Fitting a nanobody to a Nitrospirota response regulator

A tyrosine on a β-strand is the only aromatic residue at this site on a Nitrospirota response regulator. The strand offers its backbone for pairing, and beside it runs a helix that mixes hydrophobic and charged side chains. The binder is a 126-residue nanobody, numbered sequentially along its chain. The structures are all models, and every gain, loss or lack of change in binding is computed rather than measured.

Target, possibly one domain of the protein: MKKILIADDEVPIRLLIHSTLESEEYHIIESENGPDTVAKCLEERPDLLILDLMMPGISGEEVCKKVRSDLRTKAIPIIILTGRGKLSENEAKSFDANVYLTKPFSPLELLDCVSKILTRKK

Starting nanobody: QVQLQESGGGLVQAGGSLRLSCAASGNTFSIFLMGWYRQAPGKERELVASILSLGTTYYADSVKGRFTISRDNAKNTVYLQMNSLKPEDTAVYYCAALSLDRLPVRISPLGDFNYWGQGTQVTVSS

In silico complex, binder last:
């Protein structure tokens, strides 16, 4: 069973993502702020982090940096959710995330993306 | 790696139809999005149509209602059915794919493709 951490401070978005990914194959963990997200990455060691950049506390950029800097969490795949036009190509390269998904996105597109990332061979 | 091979181009009279095919090989499981671009002489390459692995489609305004993109997952092949062709559709058509085997990637509604085919010529005569 794969463990997925959803980090987004907007309740409707977290509920949409949670219901989309709900399955017998996935265990969903939620966070609504940056510091809690970092703590849960260390504590729960998820197989995937779905991260919104706009959360209270530390930014999603800082969350990425913290996750990538610790040997225990640096290999966790990260999907960043971003608004249309909110992230330039240069900014995206600086985050060291794996996938940048532009809102709005369809539930089925997210599900397919998650499946492909979790089954990817290194 | 993903390799893309186009076929089906050619010469056709205005009002006619043509079907392009793009066969994908290699690490095809990781393909998230496939599409067709075209480039007319002296013009920039433009997205014509795209399709996600689950079937959701996008079309450029200039081809809506005339072109249909579809896929056959068993053959790892994407098709572009082009009907009611106009001389303005004359271009080299390129197959493209966004695959998650090469990270990082940026996924957007219009695609951000990281693999390309060699192109196939479509010529529409009046």

The tyrosine is the target's Y100. The binder's CDR3 pairs with its strand, V105 making backbone hydrogen bonds to target N98 and Y100, and I107 to target Y100 and T102. CDR1, CDR2 and the earlier part of CDR3 cover the helix, from target L108 to the adjoining R120. Each variant is made from the best design so far, the incumbent, and compared with it.

The first variant combines P104L and S108Y in CDR3, and it ranks far worse. Binder P104 only grazes target A97, N98 and Y100, and binder S108 grazes target T102, yet the variant cannot be placed reliably. Losing proline's rigidity or adding a bulky ring could disturb the paired segment between them, but the two effects cannot be separated.

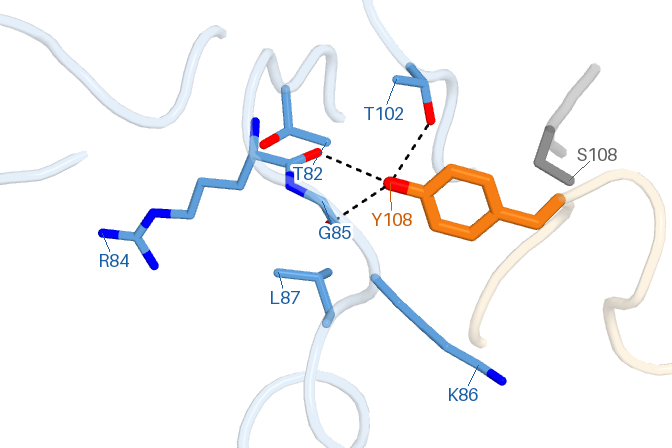
S108Y near target L87 and T102, with the old side chain gray, the new one orange and target residues blue. Only one of the repeated predictions is pictured each time, with dashes for its possible hydrogen bonds; the text goes by what most predictions agree on, which may be fewer bonds.

With R106K and I107P, also in CDR3, predicted affinity falls steeply. Binder R106 lies against target Y100, while I107 touches target V99 and L101 and pairs with the strand. No dependable pose remains. Proline has no amide hydrogen to donate, which makes it the likelier culprit, though the lysine is not tested alone.

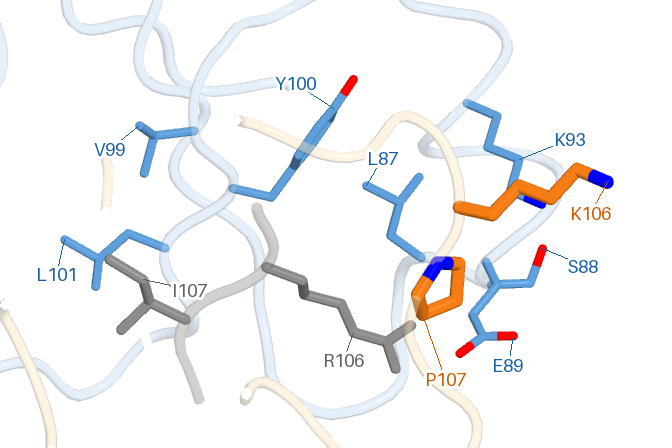
I107P and R106K laid onto the earlier design's pose, with target E89, V99, Y100 and L101.

L103V, in CDR3, is predicted to be severely damaging. The leucine nestles among target N98, I117 and R120, where strand and helix meet, and with valine the model finds no convincing arrangement. Valine is hydrophobic too, so its shorter reach and earlier branch are the probable trouble.

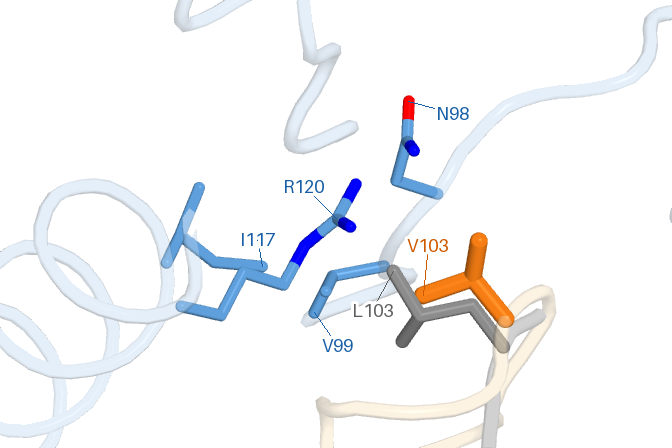
L103V with target N98, V99, I117 and R120.

L52F in CDR2 together with R106Y in CDR3 is predicted to bind better. Binder F52 rests against target E109 as the leucine did, and Y106 keeps the arginine's contact with target Y100 while also reaching A92. Either ring could supply a broader, more rigid contact surface, so the credit belongs to the pair. Both mutations enter the incumbent.

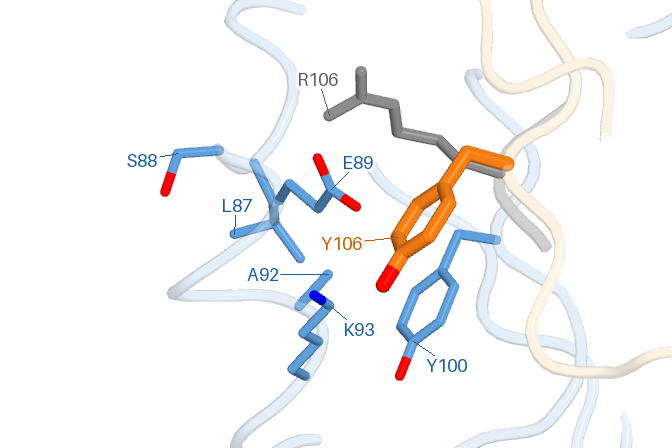
R106Y among target E89, A92 and Y100.

F52V ranks worse. Valine at this CDR2 position still meets target E109, but presumably covers less of its side chain than the ring does. That argues for keeping F52, without revealing how much it gained over leucine.

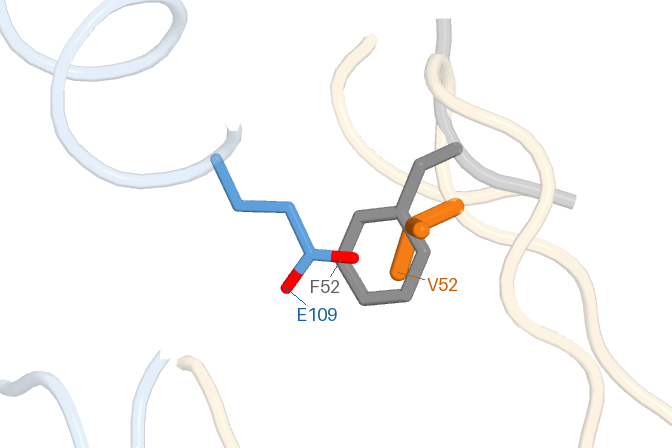
F52V beside target E109.

Predicted affinity drops sharply with L100W in CDR3. The binder's leucine sits against target C113, K116 and I117, and its backbone hydrogen-bonds to target R120. The tryptophan variant has no trustworthy pose, perhaps because the double ring is too large for this spot on the helix.

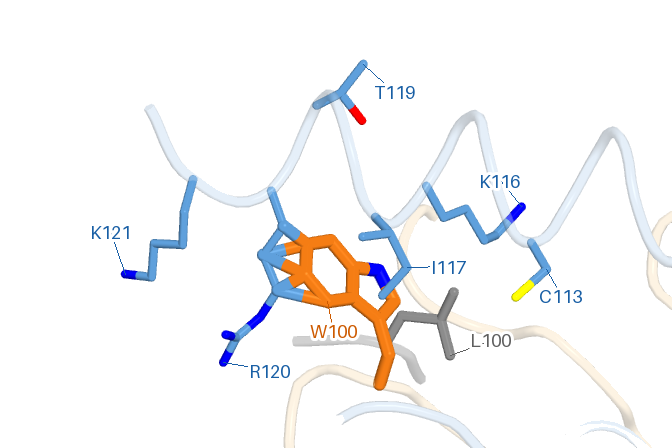
L100W with target C113, K116, I117 and R120.

D112S, in the binder's CDR3, is predicted to be tolerated, with essentially no change in rank. The aspartate has no persistent partner, whereas the serine hydrogen-bonds to target E89. An exposed hydrogen bond may gain little over one to water. The incumbent keeps its aspartate.

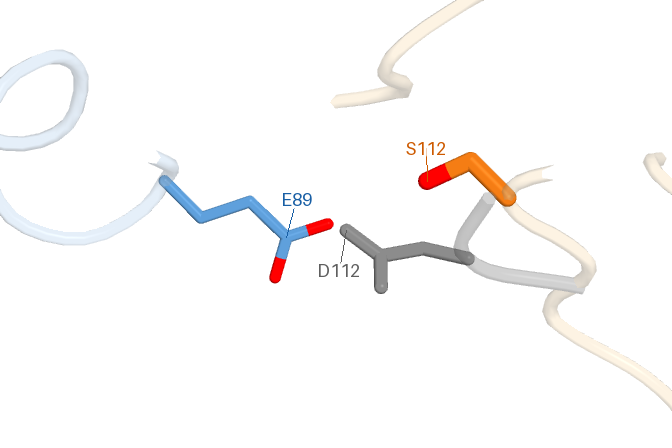
Binder D112S beside target E89.

The CDR3 pair L103A and Y106R is predicted to bind much worse. Binder L103 contacts target N98, I117 and R120, and Y106 contacts target A92 and Y100, but the variant settles into no reliable complex. Arginine at 106 was accommodated in the starting design, so suspicion falls mainly on the alanine, which is shorter still than valine.

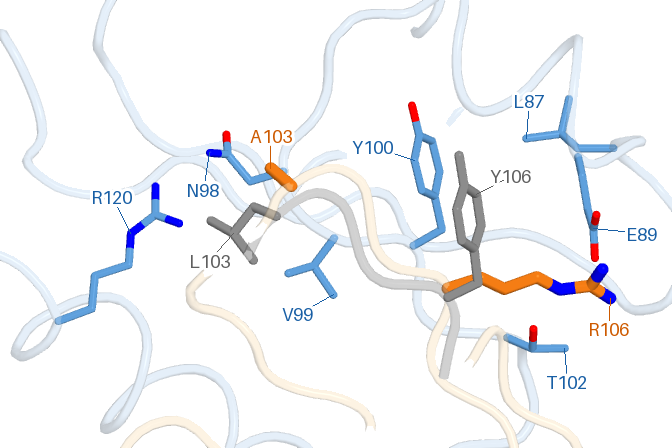
Y106R and L103A with target E89, N98, Y100 and R120.

L54R in CDR2 with L100F in CDR3 ranks about level with the incumbent. Binder R54 stays against target D112 but gives up the leucine's contact with L108. Binder F100 keeps target C113, K116 and the backbone bond to R120, exchanging I117 for V99. Elsewhere, binder P109 gains contact with target T102, and binder F29 loses its backbone bond to target K116. Gains and losses may cancel, but a single ring at 100 evidently can fit. Neither mutation is kept.

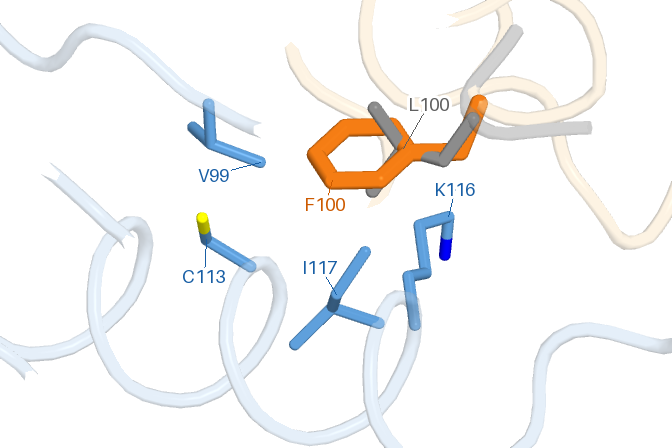
L100F with target V99, C113, K116 and I117.

L103N ranks far below the incumbent. The CDR3 leucine's fit against target N98, I117 and R120 gives way to an uncertain pose. Asparagine branches where leucine does but is smaller and polar, so taken with valine it suggests that this position needs both length and hydrophobicity.

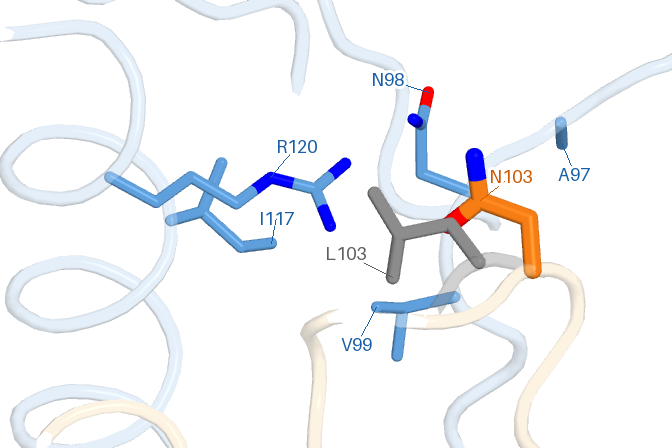
L103N with target N98, V99, I117 and R120.

In CDR1, F32K is predicted to be heavily damaging. The phenylalanine lies across target E109, D112 and C113, and the lysine variant cannot be positioned with any certainty. Two nearby acids might seem to invite a positive charge, but this patch appears to need a broad nonpolar face over the cysteine and the stems of those side chains.

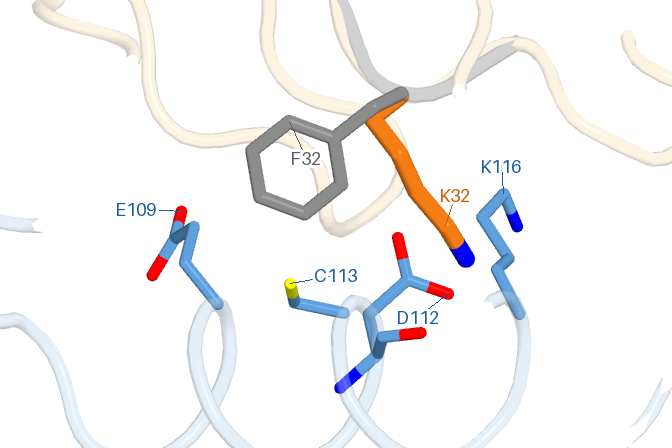
F32K laid onto the earlier design's pose, with target E109, D112, C113 and K116.

With L54M in CDR2, predicted affinity rises. Methionine retains the leucine's contacts with target L108 and D112, and adds both side-chain contact and a backbone hydrogen bond to target E109. Binder S53 and the backbone of G55 now bond to that glutamate too. The flexible, unbranched side chain probably lets the loop settle around it. M54 joins the incumbent.

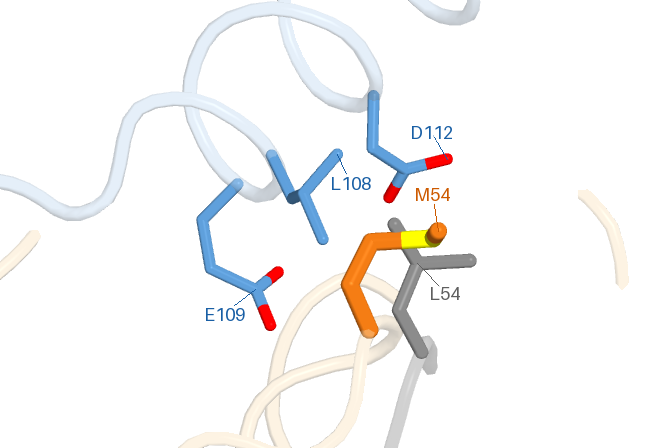
L54M with target L108, E109 and D112.

S53R and T56I, both in CDR2, make a variant that ranks much worse. Binder S53 hydrogen-bonds to target E109 and D112, whereas the arginine loses those bonds and brings its positive charge near target K116. Position 56 only brushes target S106 and E109 with either residue. Binder F32 gains contact with target K116, but M54 and G55 lose their hold on E109. The changed contacts point toward the arginine, although it is not isolated.

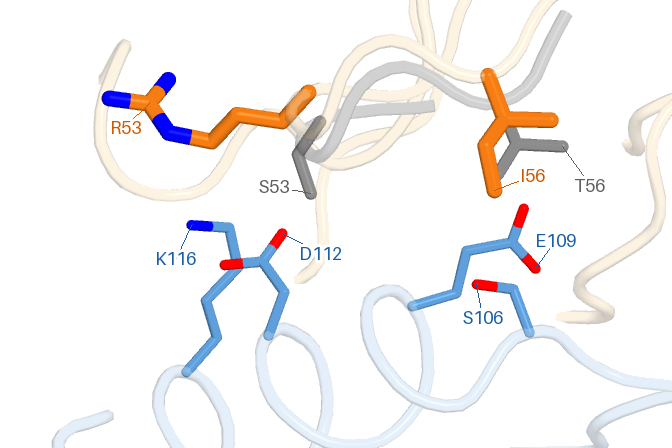
S53R and T56I with target S106, E109, D112 and K116.

S30F, in CDR1, is predicted to be advantageous. The serine hardly reaches target K116, while the phenylalanine lies against K116, T119 and R120, plausibly using the long aliphatic stems of the two basic residues. Binder F29 also gains contact with target T119, and binder T56 bonds to target E109 through both backbone and side chain. F30 is carried forward.

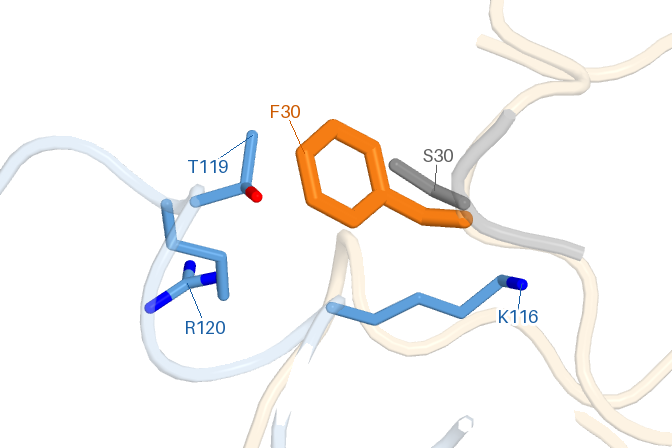
S30F with target K116, T119 and R120.

D101G in CDR3 brings a large fall in predicted affinity. The aspartate's backbone hydrogen-bonds to target R120, which the glycine only skims. The pose shifts, and binder G55 and T56 lose their backbone bonds to target E109. Since glycine has the same backbone atoms, the cause may be its added flexibility or the loss of a negative charge near the arginine.

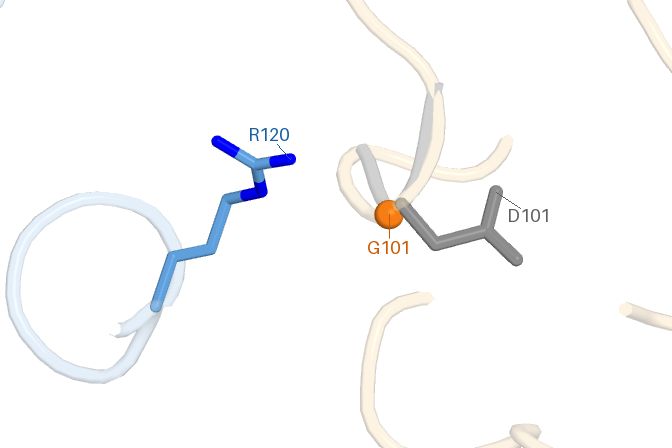
D101G beside target R120.

The variant with V105I and G111V, both in CDR3, is predicted to bind far worse. Binder I105 keeps the valine's backbone pairing with target N98 and Y100 and its contact with V99, and position 111 has no lasting target contact either way. Binder I31 gains a backbone bond to target K116, but binder F32 parts from target D112, D101 from target R120, and I107 from target V99. Extra bulk may distort the loop, though contacts at the mutated positions do not explain the result.

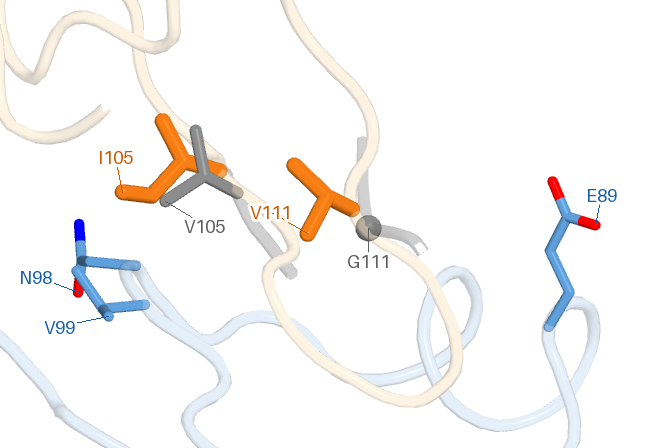
V105I and G111V with target E89, N98 and V99.

F52Y with M54N, in CDR2, is predicted to be strongly damaging. Binder Y52 still leans on target E109, but N54 retains only L108, losing the methionine's contacts with E109 and D112. The bonds from binder S53, G55 and the T56 backbone to target E109 also disappear. A short polar residue at 54 may fail to seat the loop, though the new hydroxyl at 52 could contribute.

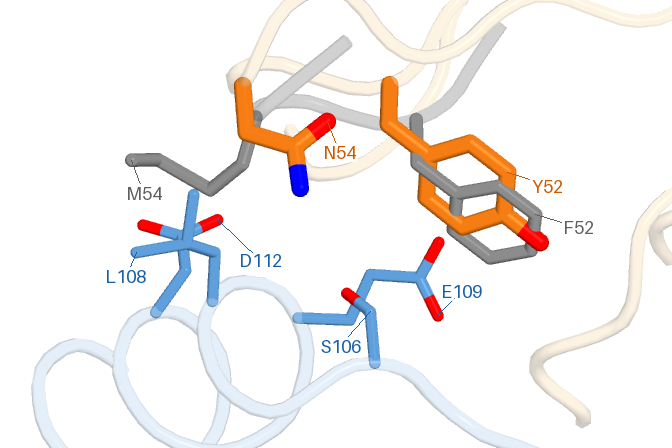
M54N and F52Y with target S106, L108, E109 and D112.

The best design overall carries S30F, L52F, L54M and R106Y. It ranks far better than the starting nanobody, and its interface is predicted with confidence.

Final nanobody: QVQLQESGGGLVQAGGSLRLSCAASGNTFFIFLMGWYRQAPGKERELVASIFSMGTTYYADSVKGRFTISRDNAKNTVYLQMNSLKPEDTAVYYCAALSLDRLPVYISPLGDFNYWGQGTQVTVSS

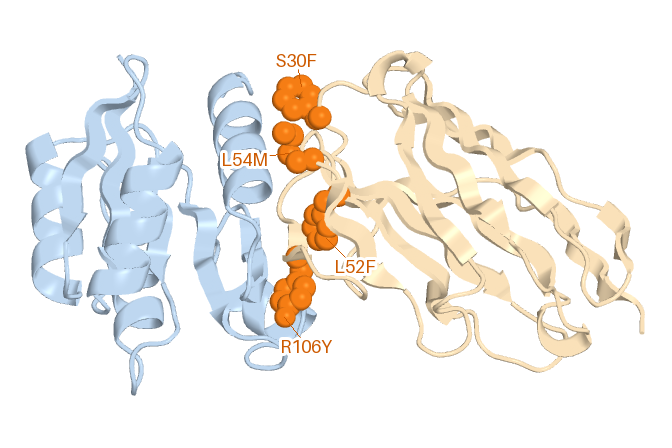
The whole final complex, with the target pale blue, the binder pale orange and side chains that differ from the start as orange spheres.

The predictions favor a binder that holds both strand and helix. On the strand, binder V105 and I107 should keep their backbone pairing with target N98, Y100 and T102. Between them, a tyrosine at binder 106, introduced together with F52, covers target Y100 and reaches E89, A92 and T102. Where strand meets helix, binder 103 wants leucine, with shorter or polar replacements faring badly. Binder 100 suits leucine and can apparently take phenylalanine, while D101 is best kept beside target R120.

Along the helix, the models favor nonpolar side chains even against charged residues: phenylalanine at binder 30 over target K116, T119 and R120, at 32 over target E109, D112 and C113, and at 52 against target E109. Methionine at binder 54 and a small hydrogen-bonding serine at 53 accompany a CDR2 loop closed around that glutamate, whose bonds several poorly ranked variants lose.

The predictions argue against lysine at binder 32, valine at 52, tryptophan at 100 and glycine at 101. With less certainty, because they come from paired mutations, they also discourage arginine at 53, asparagine at 54, proline at 107, and added bulk in and around the strand-pairing stretch of CDR3 at 104, 105, 108 and 111.